Interviewer: The target is a PadR N-terminal domain-containing transcription regulator, or possibly one domain of it: MDTTQMLKGLLEGCILKIIQKKTVYGYEMITLLSTYGLNMVSEGSIYPILLKLQKQQLILGEMRPSSEGPKRKYYTLTPSGEAYLQQFEKQWTVISTGVNNIIEKENEG

The starting design is a 72-residue minibinder: PSRRQREEARAMVRVLLRNYPDNPQVIADMRALIAEELNDPSKSDEEFREFFEDFVAFFGGPEADEVIAEFQ

A model of the two together, with the target as the first chain:
């Protein structure tokens, strides 16, 4: 089983949550994911997800000036993105609880 | 792909190499993404240009604005 394939739907929700917490640009998002322990996917996997989320109009990208260096694209959630994130959080709670119950019950026997 | 698209693809790789020189996995994954977009027969020149501008802005670096302006 490919760990990246298992994480694809989860990474979308994680990225949306990070964008909800604060406006970030792409490199910051990669660093934050790693800080939360999600460092098993490449930075190259994250950009295609950002591209998909923009195409689905769940996030908006805006070029902003920087005091140092080039302009960077910062992301914010759209109303559709906020709604998608709320559903992700509800579904993850249900799914993670169920999966953990199955794993723990089998391991306790 | 057109001559312009090939030049834009090379510029994207240059940005990666400048800004992620010690991260070969990022370079490899992004080369694959660029090749996929470059060879997508359903993608117009304008659509590839939008991808080019987004890509350069995402990966940043001191060249980003200059690279984008080069293809204005």
């Amino acid at each position: 089983m490919d760990t990246t394939q298992m994480l694809k739907g989860l990474l979308e929700g994680c990225i949306l949550k990070i964008i909800q917490k604060k406006t970030v640009y792409g490199y910051e998002m990669i660093t934050l994911l790693s800080t939360y322990g999600l460092n098993m996917v490449s930075e190259g996997s994250i950009y295609p997800i950002l591209l998909k989320l923009q195409k689905q109009q769940l996030i908006l990208g805006e070029m902003r000036p920087s005091s140092e260096g080039p302009k960077r694209k910062y992301y914010t959630l759209t109303p559709s993105g906020e709604a998608y994130l709320q559903q992700f959080e509800k579904q993850w709670t249900v799914i993670s609880t169920g999966v953990n119950n199955i794993i723990e019950k089998e391991n306790e026997g | 792909p057109s001559r312009r698209q090939r030049e834009e693809a090379r510029a994207m790789v240059r940005v990666l190499l400048r800004n992620y020189p010690d991260n070969p996995q990022v370079i490899a994954d992004m080369r694959a993404l660029i090749a996929e977009e470059l060879n997508d027969p359903s993608k117009s020149d304008e659509e590839f240009r939008e991808f080019f501008e987004d890509f350069v802005a995402f990966f940043g670096g001191p060249e980003a604005d200059e690279v984008i302006a080069e293809f204005q």

Where do they meet?

Designer: Mainly along the target helix carrying Glu43, Gly44, Tyr47 and Pro48, which faces the binder's second and third helices. The binder also reaches the target's strand residues Met63 and Lys73 and its loop residue Pro70. All the structures and binding effects here are computed predictions, not experimental measurements.

Interviewer: Each mutant is built on the best binder so far, the template, and compared with it. What happens with Phe51Trp, Phe58Leu and Gly61Ala?

Designer: In helix 3, Phe51 rests on target Tyr47, and Phe58 on target Gly26, Tyr47 and Leu50. Gly61, in a loop, grazes target Pro70. The combination is predicted to be very harmful, leaving no reliable binding arrangement. Resizing two aromatic side chains may spoil the fit around Tyr47, but no one swap can be blamed.

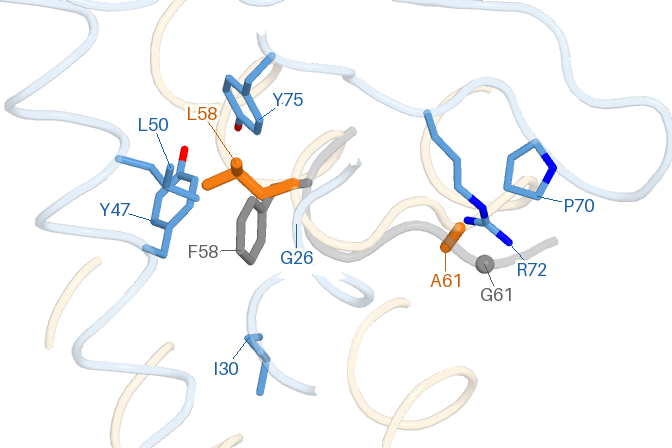
Phe58Leu and Gly61Ala are overlaid on the template's pose, with old side chains gray, new ones orange, and target residues, including Tyr47 and Pro70, blue. These views use one predicted model apiece and draw its polar contacts as dashes; some don't hold up in repeat predictions, and the text doesn't count them.

Interviewer: What about Asp29Tyr with Phe51Met?

Designer: Asp29, in helix 2, has no lasting target contact, while Phe51 lies against target Tyr47. This pair is also predicted to be very harmful, and the binder's placement becomes uncertain. Flexible methionine may be a poor substitute for a flat ring, or the added tyrosine may interfere.

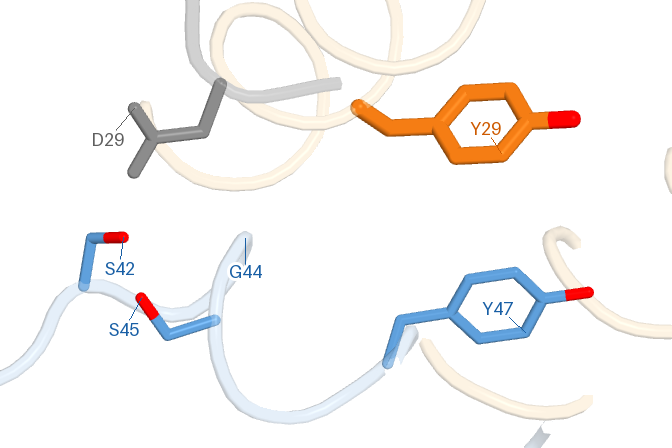
Asp29Tyr is overlaid on the template's pose near target Ser42, Gly44, Ser45 and Tyr47.

Interviewer: And Val26Ile with Asp54Ala?

Designer: Val26, in helix 2, brushes target Glu43. Asp54, in helix 3, lies against target Lys73 and forms a salt bridge with it. The prediction is strongly harmful, with no convincing complex. Alanine cannot make aspartate's polar interactions, and isoleucine adds bulk close to the target, so either could contribute.

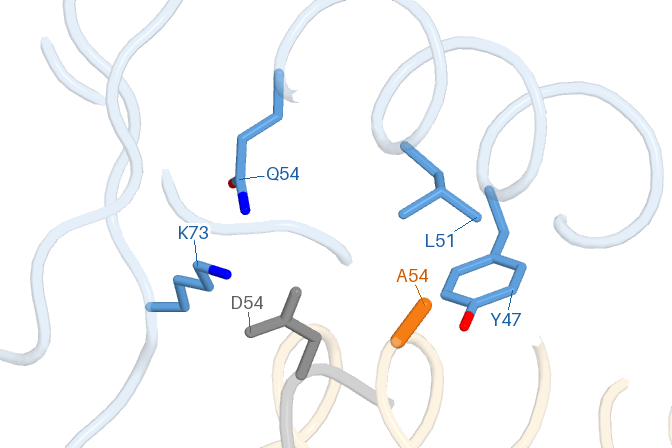
Asp54Ala is shown with target Tyr47, Leu51, Gln54 and Lys73.

Interviewer: How does Gly60Tyr fare?

Designer: Gly60 ends helix 3 and makes no consistent contact with the target. The swap is predicted to be harmless but no improvement, so the template stays. Binder Pro62 now meets target Tyr27, but the new tyrosine finds no partner, which may explain why so much added bulk matters so little.

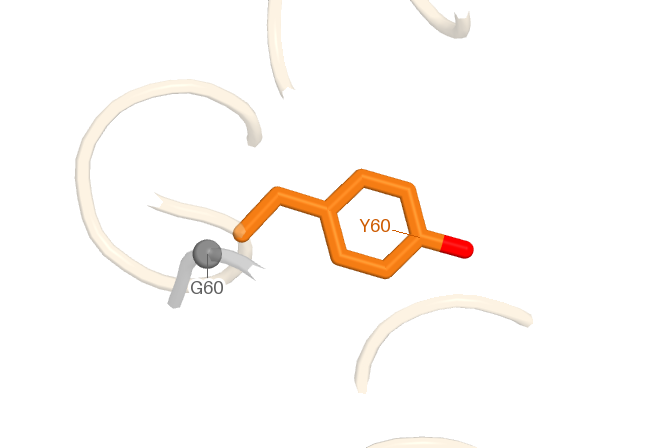
Gly60Tyr is shown with the old binder overlaid on the new pose and no target residue close enough to draw.

Interviewer: What does Phe55Arg do?

Designer: Phe55, in helix 3, presses against target Tyr47 and hydrogen-bonds to it through the binder's backbone. This swap alone is predicted to be very harmful. No dependable pose remains, probably because a charged, flexible side chain cannot replace the nonpolar surface that phenylalanine offers the tyrosine.

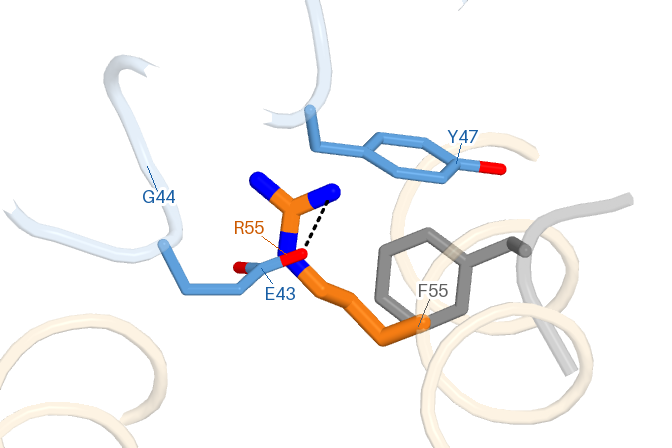
Phe55Arg appears beside target Glu43, Gly44 and Tyr47.

Interviewer: And Glu8Met?

Designer: Glu8 sits in helix 1 without engaging the target. The swap is predicted to be helpful, and this mutant becomes the template. Met8 doesn't engage the target either, and binder Phe58 loses its contact with target Leu50, so the contacts don't explain the gain.

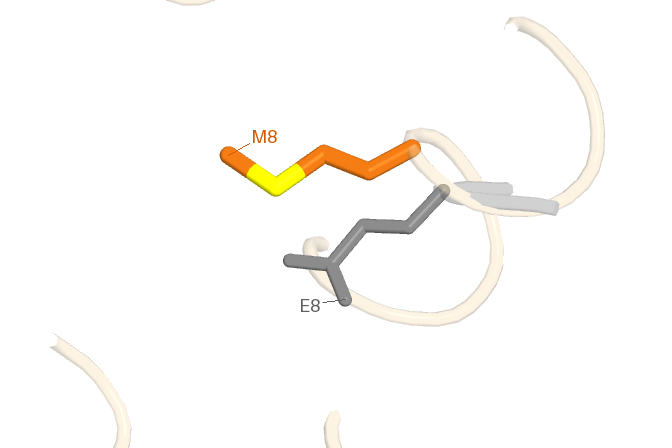
Glu8Met is shown with no target residue close enough to draw.

Interviewer: What comes of Ala28Glu?

Designer: Ala28, in helix 2, has no regular partner on the target. Glutamate is predicted to be harmless, essentially neutral, and isn't kept. It also stays clear of the target, so its charge presumably has little to act on there.

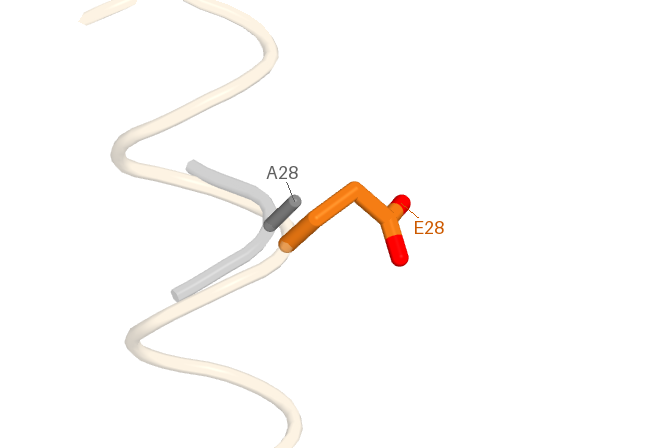
Ala28Glu is shown without any nearby target residue.

Interviewer: Take Tyr20Arg, Phe51Tyr and Phe55Lys together.

Designer: The binder's loop residue Tyr20 leans on target Glu43, and both phenylalanines touch target Tyr47. The trio is predicted to be severely harmful, with no clear docking position. A positive charge at binder position 55 echoes Phe55Arg and could be enough, although the other swaps may add to the damage.

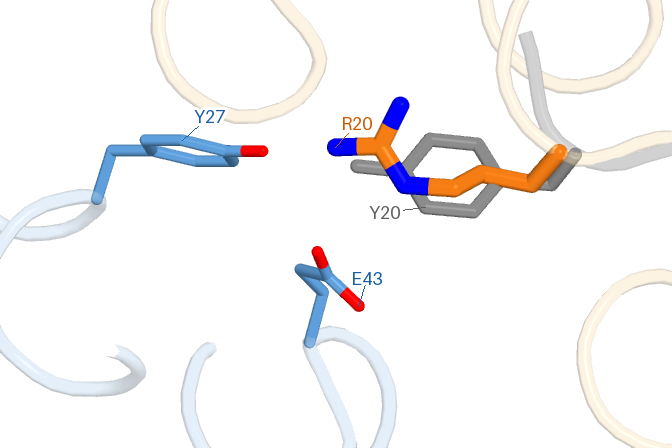
Tyr20Arg is overlaid on the template's pose beside target Tyr27 and Glu43.

Interviewer: What about Val26Phe and Asp54Ile?

Designer: In this template, Val26 sits against target Gly44. Asp54 touches target Tyr47 and Lys73, with a hydrogen bond to the first and a salt bridge to the second. The mutant is predicted to be very harmful and can't be placed reliably. Phenylalanine may crowd the target helix, while isoleucine puts a branched, nonpolar group between two polar partners.

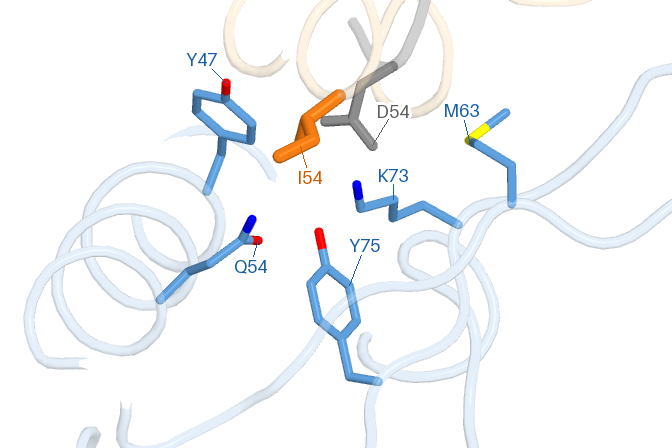
Asp54Ile is shown among target Tyr47, Met63, Lys73 and Tyr75.

Interviewer: And Met30Ser with Asp65Pro?

Designer: Met30, in helix 2, covers target Gly44 and Pro48, and Asp65, in helix 4, rests on target Pro70. Together the swaps are predicted to be harmful. Ser30 makes no lasting contact, and Pro65 only skims Pro70. Binder Ile68 meets that target proline as binder Ala64 leaves it, and the salt bridge from binder Asp54 to target Lys73 disappears. Serine is probably too short to fill methionine's place, and proline may shift helix 4.

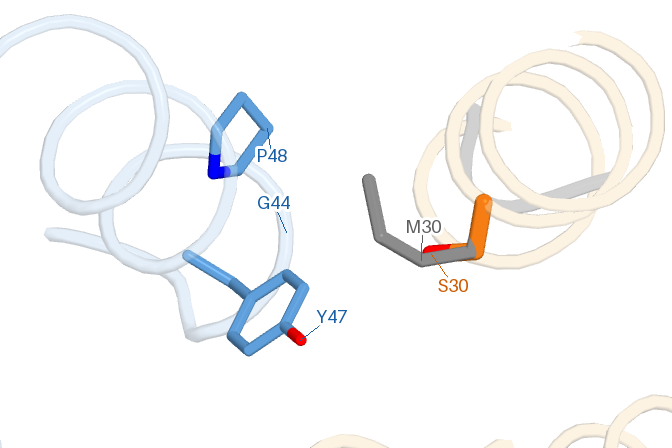
Met30Ser appears with target Gly44, Tyr47 and Pro48.

Interviewer: How about Val26Ala with Phe58Leu?

Designer: Val26 touches target Gly44, while Phe58 fits among target Gly26, Glu43 and Tyr47. Shrinking both is predicted to be very harmful, and no well-defined complex emerges. Either smaller side chain could leave a gap in the interface.

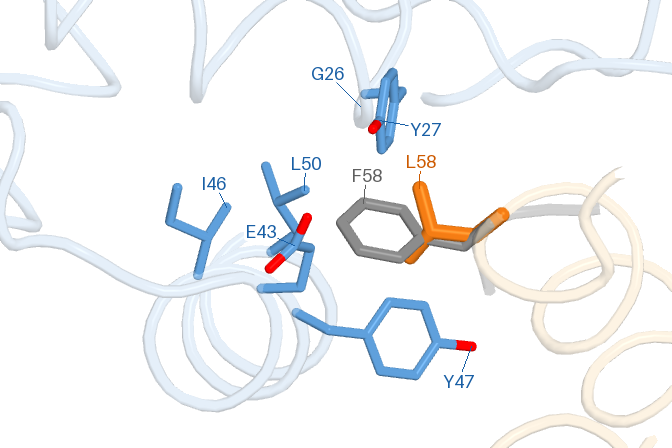
Phe58Leu is overlaid on the template's pose near target Gly26, Glu43 and Tyr47.

Interviewer: And Phe58Leu by itself?

Designer: That isolates the ring lying against target Gly26, Glu43 and Tyr47. Even alone, the swap is predicted to be very harmful, leaving no trustworthy pose. Leucine is hydrophobic too, so this spot seems to need phenylalanine's size or flat aromatic face. It could also account for the earlier mutants containing this swap.

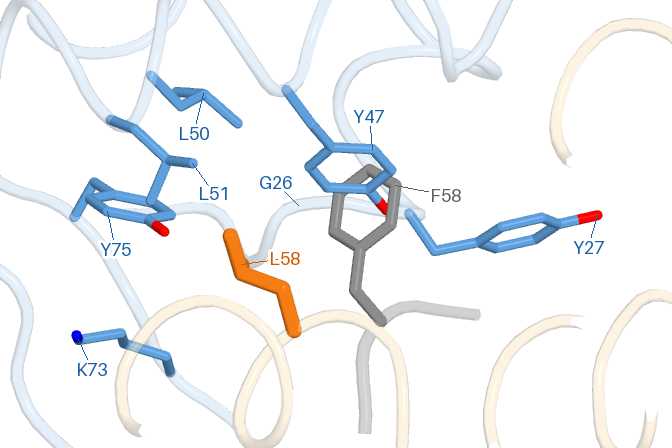
Phe58Leu is shown with target Gly26, Tyr27, Tyr47 and Leu50.

Interviewer: What if Leu33Phe and Asp54Pro accompany Phe58Leu?

Designer: Leu33, in helix 2, contacts target Tyr47 and Leu51. Asp54 bonds to target Tyr47 and Lys73, and Phe58 sits as just described. The predicted effect is again very harmful, with the binding position unresolved. A ring at binder position 33 brings no rescue in this combination, and proline within helix 3 may distort its backbone.

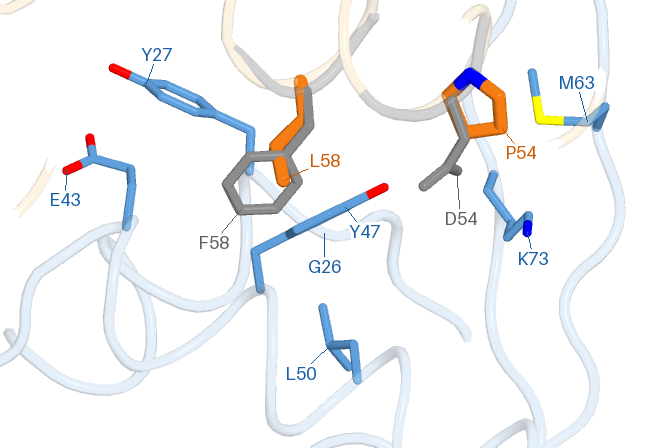
Phe58Leu and Asp54Pro are overlaid on the template's pose near target Gly26, Tyr47, Met63 and Lys73.

Interviewer: What happens with Asp54Ser and Glu63Asn?

Designer: Asp54 has its hydrogen bond to target Tyr47 and salt bridge to target Lys73, while the binder's loop residue Glu63 has no stable target contact. This pair is predicted to be helpful and joins Glu8Met in the template. Ser54 gives up the salt bridge but still hydrogen-bonds to Tyr47 and touches Lys73. Asn63 stays off the target, and binder Phe58 gains contacts with target Tyr27 and Ile46. A smaller polar residue may let that ring settle more snugly, though neither swap is isolated.

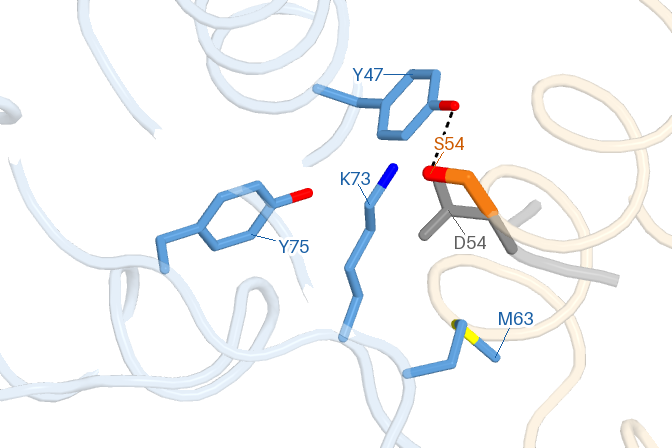
Asp54Ser appears among target Tyr47, Met63, Lys73 and Tyr75.

Interviewer: And Arg6Leu, Lys43Ile and Ser54Asp?

Designer: Arg6, in helix 1, lacks a target partner. Lys43, in a binder loop, lies near the similarly charged target Lys55, and Ser54 meets target Tyr47 and Lys73. The set is predicted to be harmful. Neither Leu6 nor Ile43 engages the target. Asp54 regains its salt bridge, but binder Asp65 loses a hydrogen bond to the backbone of target Lys71. That fits serine suiting position 54 better, although the other swaps could be responsible.

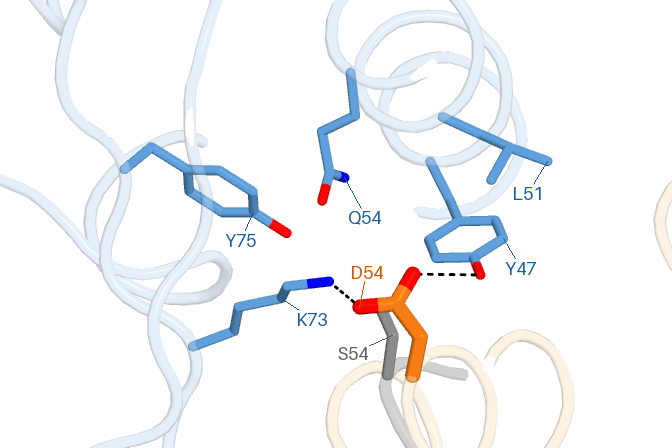
Ser54Asp is shown beside target Tyr47, Leu51 and Lys73.

Interviewer: What about Lys43Ile, Phe51Arg and Ser54Ala?

Designer: Lys43 is near target Lys55, Phe51 now rests on target Leu51, and Ser54 hydrogen-bonds to target Tyr47. This mutant is predicted to be very harmful. Ile43 removes one positive charge near Lys55, but Arg51 brings another and gives up the leucine contact. Ala54 touches target Lys73 but cannot make serine's hydrogen bond. Binder Glu37 also loses a salt bridge to target Lys55, and binder Phe58 parts from target Tyr27. Repulsion, poorer packing and the missing bonds may all contribute.

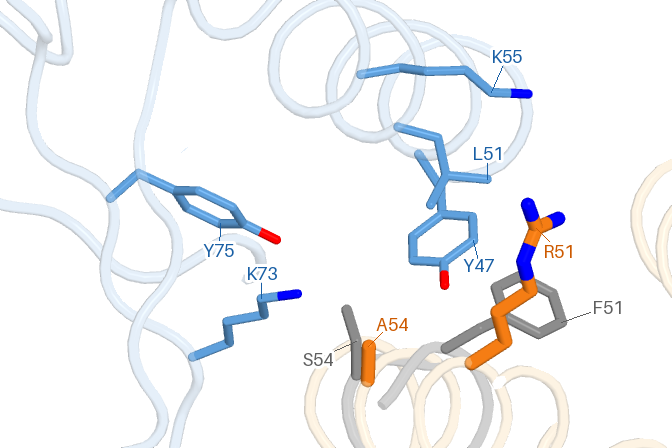
Ser54Ala and Phe51Arg appear with target Tyr47, Leu51, Lys55 and Lys73.

Interviewer: How do Met12Leu, Leu17Glu and Lys43Ile fare?

Designer: Met12 and Leu17, in helix 1, have no sustained target contacts, and Lys43 is still close to target Lys55. The three are predicted to be helpful, and all enter the template. None of the new side chains makes a lasting contact with the target. Relief of repulsion between the lysines is plausible, but Lys43Ile also appears in two harmful mutants and never alone, so the helix 1 swaps may matter too.

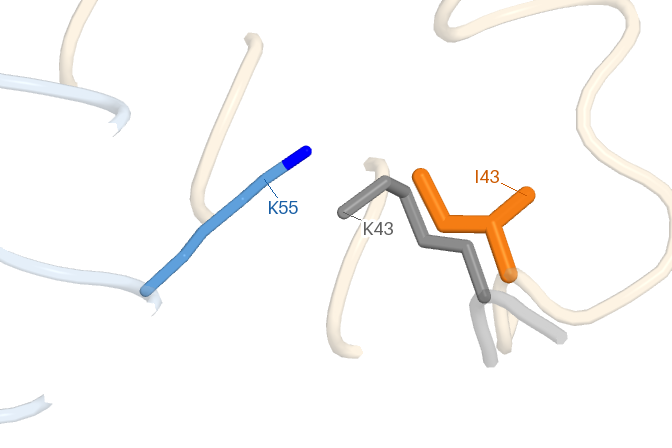
Lys43Ile is shown with target Lys55.

Interviewer: And Phe58Ile with Asp65Gly?

Designer: Phe58 now nestles among target Gly26, Tyr27, Glu43, Ile46, Tyr47 and Leu50. Asp65 touches target Pro70 and hydrogen-bonds to the backbone of target Lys71. Replacing them is predicted to be very harmful, with no credible bound arrangement. Isoleucine probably fails to fill the ring's space, much like leucine, while glycine removes the bonding side chain and may loosen helix 4.

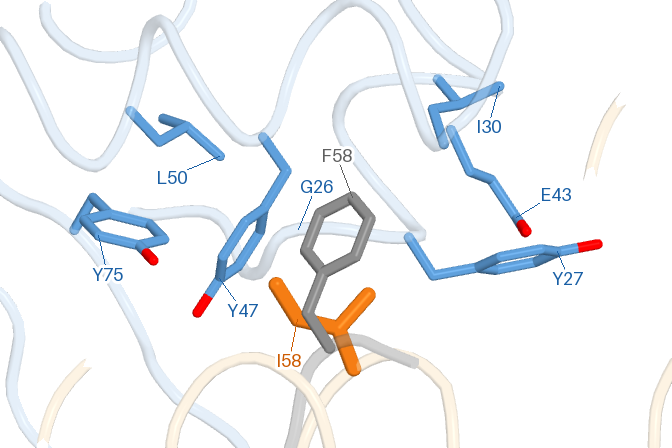
Phe58Ile is shown among target Gly26, Tyr27, Glu43, Tyr47 and Leu50.

Interviewer: Which design comes out best overall?

Designer: The template carrying Glu8Met, Met12Leu, Leu17Glu, Lys43Ile, Asp54Ser and Glu63Asn. It is predicted to be far better than the starting design, and its interface is modelled with confidence. Its sequence is: PSRRQREMARALVRVLERNYPDNPQVIADMRALIAEELNDPSISDEEFREFFESFVAFFGGPNADEVIAEFQ

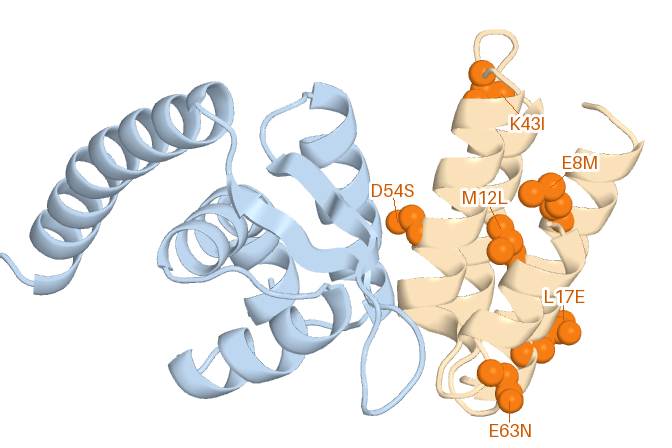
The whole final complex shows the target in pale blue and the binder in pale orange, with side chains that differ from the start as orange spheres.

Interviewer: So what does this target want from a binder?

Designer: The predictions favor a hydrophobic, largely aromatic surface around target Tyr47. The clearest cases are binder Phe55 and Phe58, where single swaps are very harmful. Around them, binder Phe59 meets target Glu43 and Tyr47, binder Leu33 and Phe51 cover target Leu51, binder Met30 spans target Gly44 and Pro48, and binder Tyr20 rests on target Glu43. Support for those comes only from contacts or combined swaps.

At the edges, they favor a small hydrogen-bonding side chain, serine, at binder position 54, which in the final design bonds to both target Tyr47 and Lys73. Near target Lys55, the favored design has an acidic Glu37 and an uncharged position 43. Its Ala57 touches target Met63, while its Ala64 and Asp65 hold the target loop at Pro70 and Lys71.

The predictions argue against smaller aliphatic residues at binder position 58 and positive charge at 55. Less directly, they also disfavor positive charge at 51, a short side chain at 30, nonpolar residues at 54, and proline or glycine at 65.